# Editing a nanobody against a mycobacterial ABM domain-containing protein

The target, an ABM domain-containing protein from Mycobacteriaceae: MAITVLLELRFKPESVAAARELFGRALQDTRNFEGNLVTDVIIDEADEAHWIIYERWDSVEHDEAYRAFRAAEGRLVDLPALLAEPAVKTRYLDSDV

The starting nanobody, numbered sequentially rather than by an antibody scheme: QVQLVETGGGLVQAGGSLRLSCAASGRSLIAYAVAWFRQAPGTEREFVALIRVAGKTEYADSVKGRFVISRDNDKNMAYLQMNSLKSEDTAIYYCGANIFGKNRDLTGAEVYQYWGQGTQVTVSS

Every structure and every verdict on binding here comes from computation, not experiment.

Step 1. According to the prediction, changing binder Tyr32 to His and Phe100 to Asn makes the nanobody far worse at holding the target than the starting design, which stays the reference. Tyr32 in CDR1 hydrogen-bonds to target Glu73, while Phe100 in CDR3 lies against target Asp29, Asn32, Phe33 and Phe69. The variant has no reliable pose, but a small, polar Asn seems a poor substitute beside two aromatic rings.

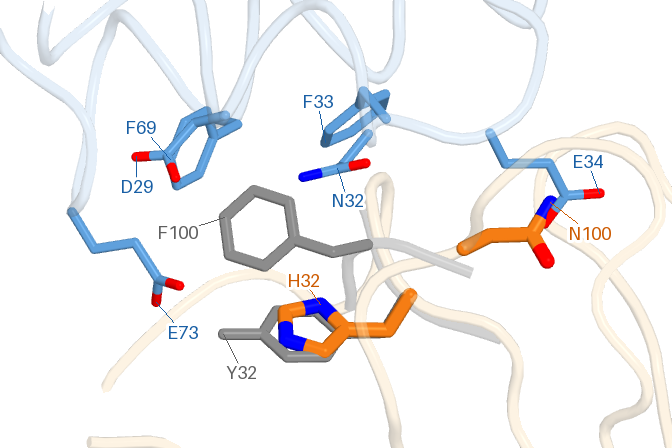
Phe100 to Asn and Tyr32 to His, overlaid on the earlier pose, with old side chains gray, new ones orange and target residues, including Phe33, Phe69 and Glu73, blue. These views use one predicted model apiece and draw its polar contacts as dashes; a bond that most other predictions lack is treated as absent in the text.

Step 2. The variant with Val53 to Pro, Ala54 to Gly and Asn98 to Val is expected to bind far less tightly than the reference. In CDR2, Val53 rests on target Glu34 and Ala54 on target His62; Asn98 in CDR3 has no lasting contact. The variant cannot be placed with confidence, so altered loop shape is only a guess.

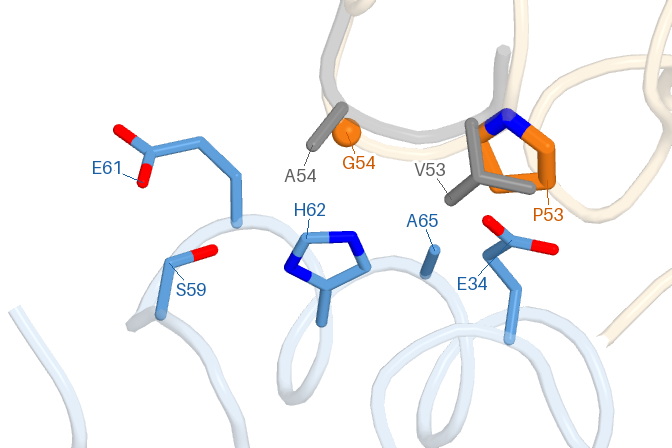
Val53 to Pro and Ala54 to Gly near target Glu34 and His62.

Step 3. The binder bearing Ser28 to Thr, Ala31 to Tyr and Ala54 to Gly is predicted to engage the target more tightly, and becomes the reference. In CDR1, Tyr31 keeps alanine's contacts with target Phe33 and Phe69 and reaches target Ala65, Ala68, Ala72 and Glu73, hydrogen-bonding to the last. Gly54 only grazes the target, but the neighbouring Val53 gains a backbone hydrogen bond to target His62. Position 28 makes no steady contact either way. The larger ring or a freer CDR2 could explain the gain.

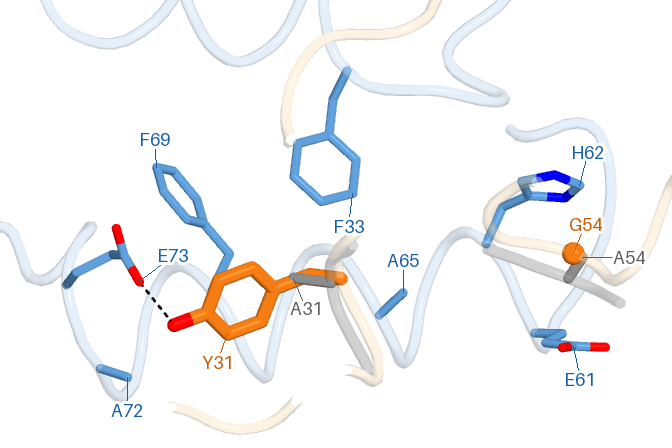
Ala31 to Tyr and Ala54 to Gly near target Phe33, His62, Phe69 and Glu73.

Step 4. Carrying Arg27 to Leu and Tyr31 to Ala, the binder forms a stronger modelled interaction and takes over as the reference. CDR1 gives up both Arg27's salt bridge to target Glu73 and the tyrosine's extra contacts. In exchange, binder Thr28 now hydrogen-bonds to that glutamate through backbone and side chain. Removing the bulky residues may let the loop settle closer.

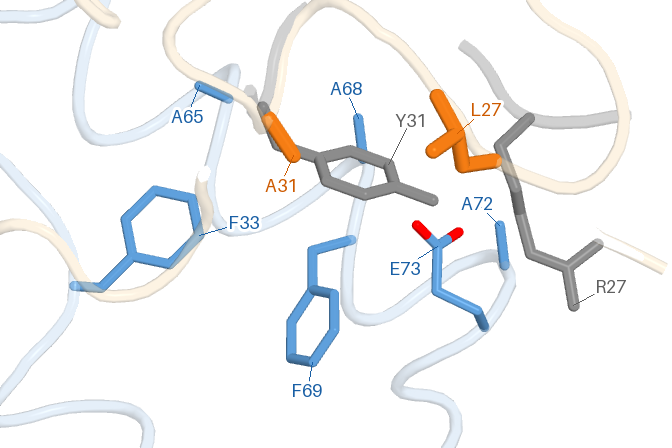
Tyr31 to Ala and Arg27 to Leu near target Phe33, Phe69 and Glu73.

Step 5. With Val53 to Ile, Gly101 to Pro and Arg104 to Leu, the computed interface is far worse than the reference's. Ile53 reaches target Phe33 but loses the backbone bond to target His62, and position 104 stays out of steady contact. In CDR3, Gly101's backbone bond with target Asn32 gives way to proline resting on target Glu34. Proline, rigid and lacking an amide hydrogen, is a plausible culprit.

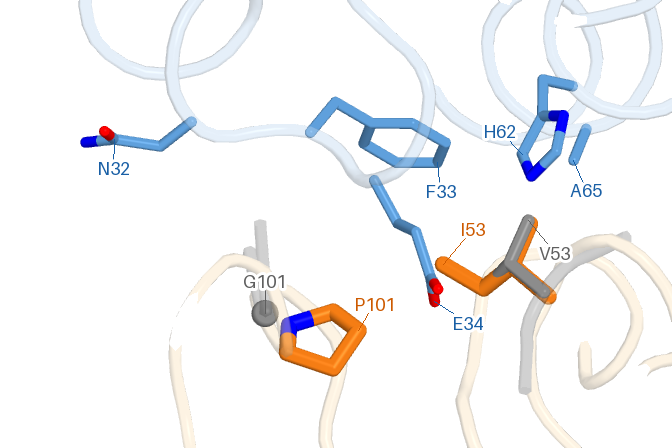
Val53 to Ile and Gly101 to Pro near target Asn32, Phe33 and Glu34.

Step 6. Changing Gly54 to His, Ile99 to Val and Lys102 to Thr leaves the binder far worse at holding the target, according to the prediction. In the reference's CDR3, Ile99 sits against target Phe33 and Phe69, and Lys102 hydrogen-bonds to the backbone of target Arg31, Asn32 and Asn36. No dependable pose emerges, but the shorter side chains probably lack the reach.

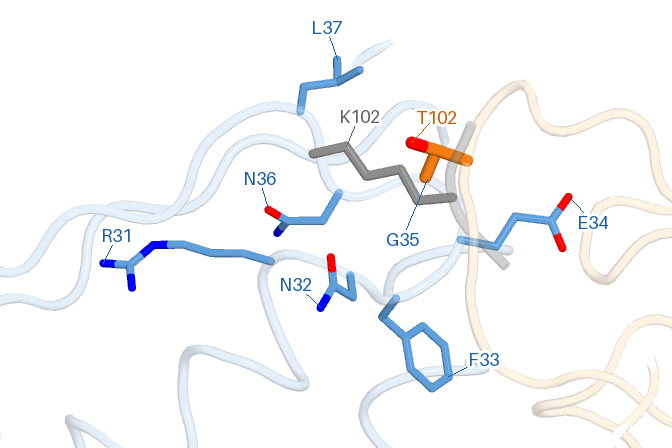
Lys102 to Thr near target Arg31, Asn32 and Asn36.

Step 7. The variant with Arg52 to Glu, Phe100 to Tyr and Leu106 to Lys is expected to bind much less tightly than the reference. Arg52's salt bridge from CDR2 to target Glu34 becomes a meeting of like charges, although Lys106 in CDR3 forms its own bridge there. Tyr100 loses target Phe33 and Phe69, and binder Ala31 also leaves target Phe33. Repulsion and lost hydrophobic contact may both contribute.

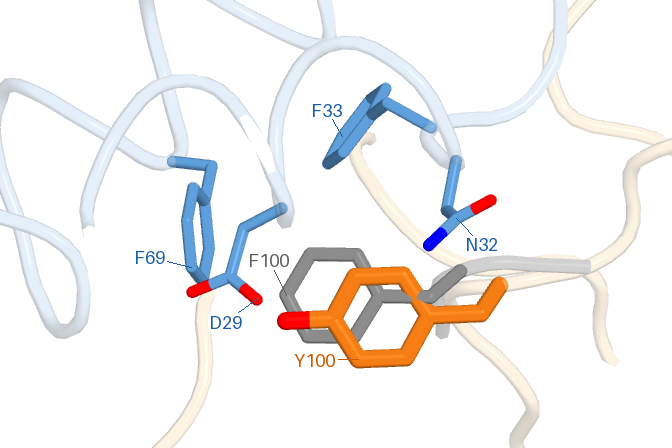
Phe100 to Tyr near target Asp29, Asn32, Phe33 and Phe69.

Step 8. The binder bearing Thr28 to Pro, Gly54 to Asp and Lys102 to Asp is predicted to engage the target far more loosely than the reference. Its pose is uncertain. Chemically, proline cannot donate hydrogen bonds to target Glu73 as Thr28 can, and aspartate cannot replace lysine as a donor to the target's backbone carbonyls.

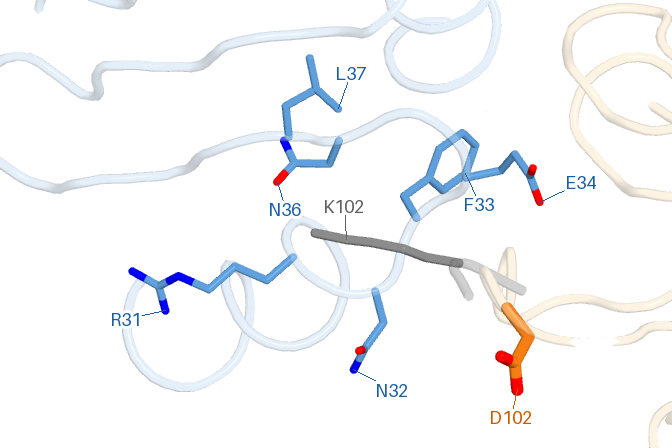
Lys102 to Asp, overlaid on the earlier pose, near target Arg31, Asn32 and Asn36.

Step 9. Carrying Tyr32 to Trp, Ile99 to Thr and Leu106 to Met, the binder forms a much weaker modelled interaction than the reference. Trp32 touches target Glu73 without tyrosine's hydrogen bond, Thr99 only brushes target Phe33 and Phe69, and Met106 loses a faint contact with target Glu34. Binder Thr28, Ala31 and Lys102 also lose contacts, suggesting that CDR1 and CDR3 both shift.

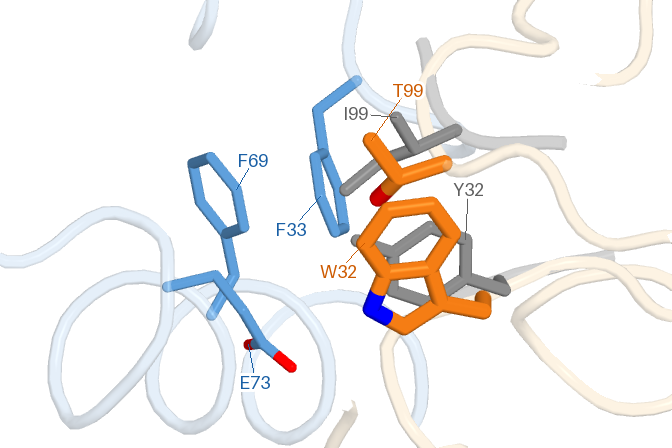
Ile99 to Thr and Tyr32 to Trp near target Phe33, Phe69 and Glu73.

Step 10. With Phe100 to Arg and Lys102 to Arg, the computed interface falls far below the reference's. Arg100 gains a salt bridge to target Asp29 but leaves target Phe33 and Phe69. Arg102 keeps lysine's hydrogen bonds and also reaches the backbone of target Leu37. The new polar contacts apparently cannot repay the lost aromatic packing.

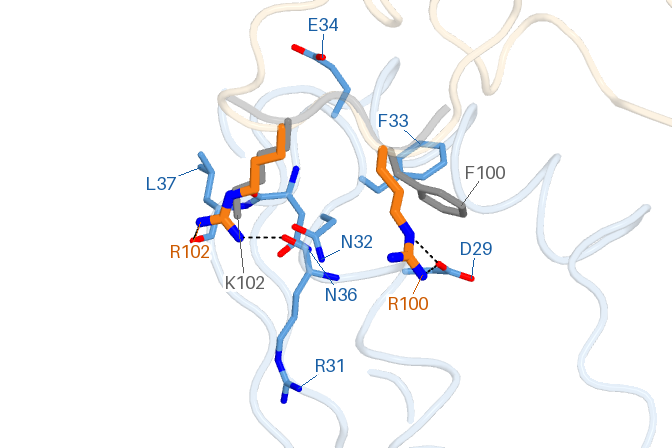
Lys102 to Arg and Phe100 to Arg near target Asp29, Phe33, Leu37 and Phe69.

Step 11. Changing Ala31 to Ile, Gly101 to Lys and Lys102 to Arg makes the binder's predicted hold far worse than the reference's. Ala31 normally meets target Phe33 and Phe69, while Gly101 and Lys102 pair with the backbone of target Asn32. Larger residues might crowd these spots, though there is no trustworthy pose to confirm it.

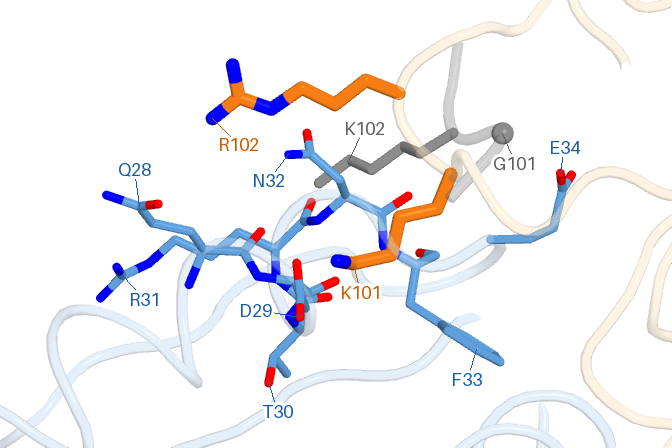
Lys102 to Arg and Gly101 to Lys, overlaid on the earlier pose, near target Gln28 through Glu34.

Step 12. The variant with Ile30 to Arg, Arg52 to Lys and Val53 to Ile is expected to bind more tightly, and becomes the reference. In CDR1, Ile30 touches only target Ala65; Arg30 adds target Ala68 and a salt bridge to target Glu64. Lys52 still rests on target Glu34, without the salt bridge. Ile53 spans target Phe33, Glu34 and His62, and both it and Gly54 form backbone hydrogen bonds to that glutamate. Ile53 also appears in step 5, so the loss there probably depends on its companion edits.

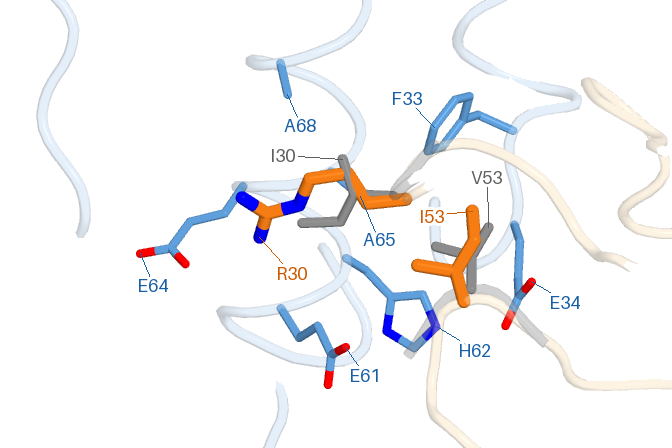
Val53 to Ile and Ile30 to Arg near target Phe33, Glu34, His62 and Glu64.

Step 13. The binder bearing Leu27 to Phe and Ile99 to Tyr is predicted to engage the target far less tightly than the reference. Position 27 merely skims target Glu73 either way. Tyr99 keeps target Phe69 but loses Phe33, and binder Thr28 loses its hydrogen bonds to target Glu73. The tyrosine ring may fit poorly enough to displace CDR1.

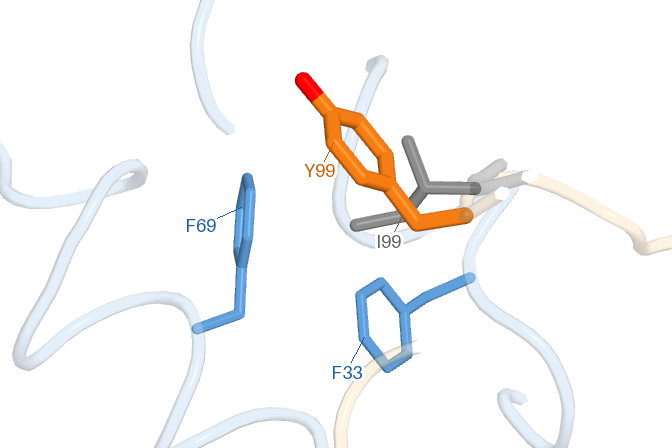
Ile99 to Tyr near target Phe33 and Phe69.

Step 14. Carrying Ile99 to Val, Gly101 to Ala and Ala109 to Pro, the binder forms a weaker modelled interaction than the reference. Val99, one carbon shorter, touches target Phe33 but no longer Phe69, and Ala101 loses the backbone bond to target Asn32. Position 109 in CDR3 has no steady contact, so the other two edits are likelier causes.

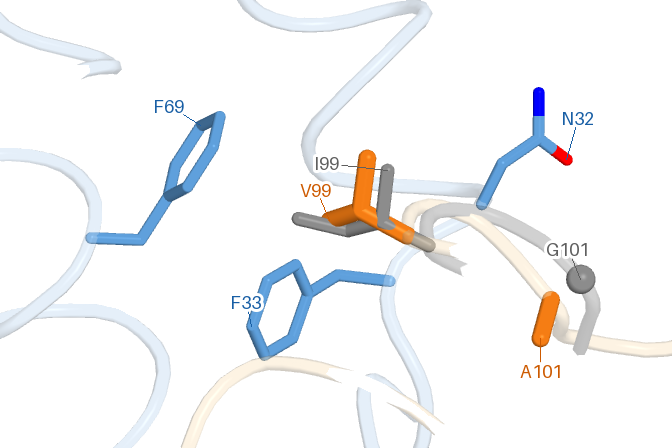
Ile99 to Val and Gly101 to Ala near target Asn32, Phe33 and Phe69.

Step 15. With Ile53 to Thr, Gly54 to Asp and Ile99 to Thr, the computed interface is far poorer than the reference's. Thr53 and Asp54 lose the backbone bonds to target Glu34, resting on target Ala65 and His62 respectively, and Thr99 loses target Phe69. Less hydrophobic surface and an acid near target glutamates are both plausible costs.

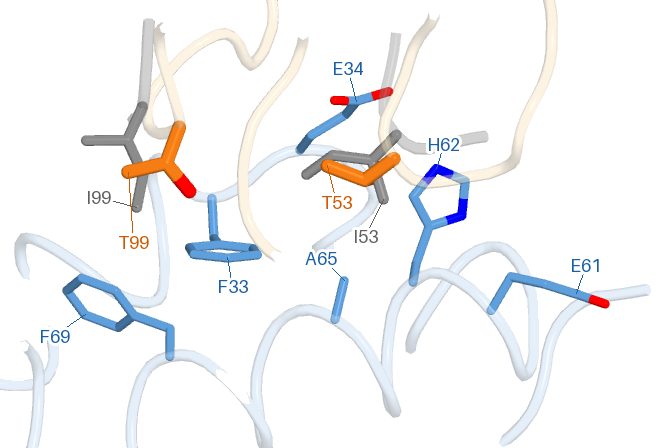
Ile53 to Thr and Ile99 to Thr near target Phe33, Glu34, Ala65 and Phe69.

Step 16. According to the prediction, changing Tyr32 to His, Gly54 to Ser and Gly101 to Ser makes the binder worse at holding the target than the reference. Both serines preserve the backbone bonds, to target Glu34 and Asn32 respectively. However, the shorter His32 loses the hydrogen bond to target Glu73, and binder Phe100 slips off target Phe69, either of which could explain the decline.

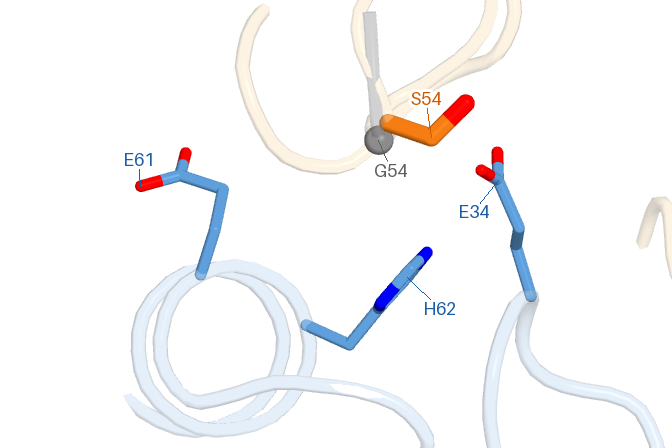
Gly54 to Ser near target Glu34, Glu61 and His62.

The best design overall comes from step 12 and is predicted to bind far better than the start. It carries Arg27 to Leu, Ser28 to Thr, Ile30 to Arg, Arg52 to Lys, Val53 to Ile and Ala54 to Gly.

Its sequence: QVQLVETGGGLVQAGGSLRLSCAASGLTLRAYAVAWFRQAPGTEREFVALIKIGGKTEYADSVKGRFVISRDNDKNMAYLQMNSLKSEDTAIYYCGANIFGKNRDLTGAEVYQYWGQGTQVTVSS

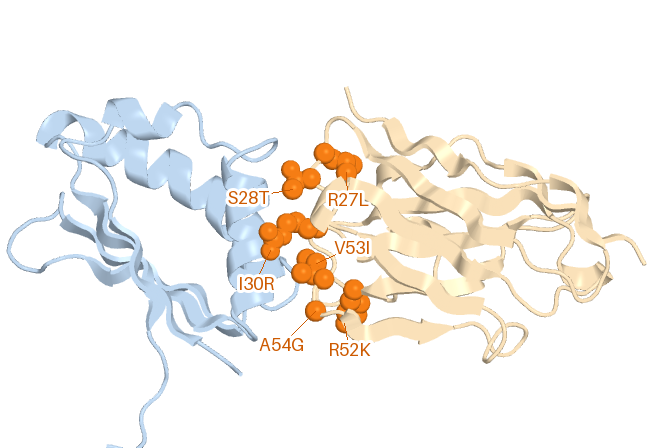
The final complex, with the target pale blue, the binder pale orange and side chains that differ from the start as orange spheres.

Because every step combines edits, the preferences at single positions are inferences. The predictions favor a hydrophobic cover over target Phe33 and Phe69, supplied by binder Ala31, Ile53, Ile99 and Phe100. Around it, they favor partners for the target's glutamates: hydroxyls at binder Thr28 and Tyr32 for target Glu73, a long positive side chain at binder position 30 for target Glu64, and a basic residue at 52 plus the backbone of Ile53 and Gly54 for target Glu34. Binder Gly101 and Lys102 complete the interface by hydrogen-bonding to the target's backbone around Asn32.

The predictions disfavor variants that shrink or enlarge binder Ile99, add polarity at Phe100, replace Tyr32, give Gly101 a side chain, or put acids at 52, 54 or 102. They can tolerate losing a salt bridge when new hydrogen bonds reach the same glutamate, but every design they favor keeps the target's two phenylalanines covered.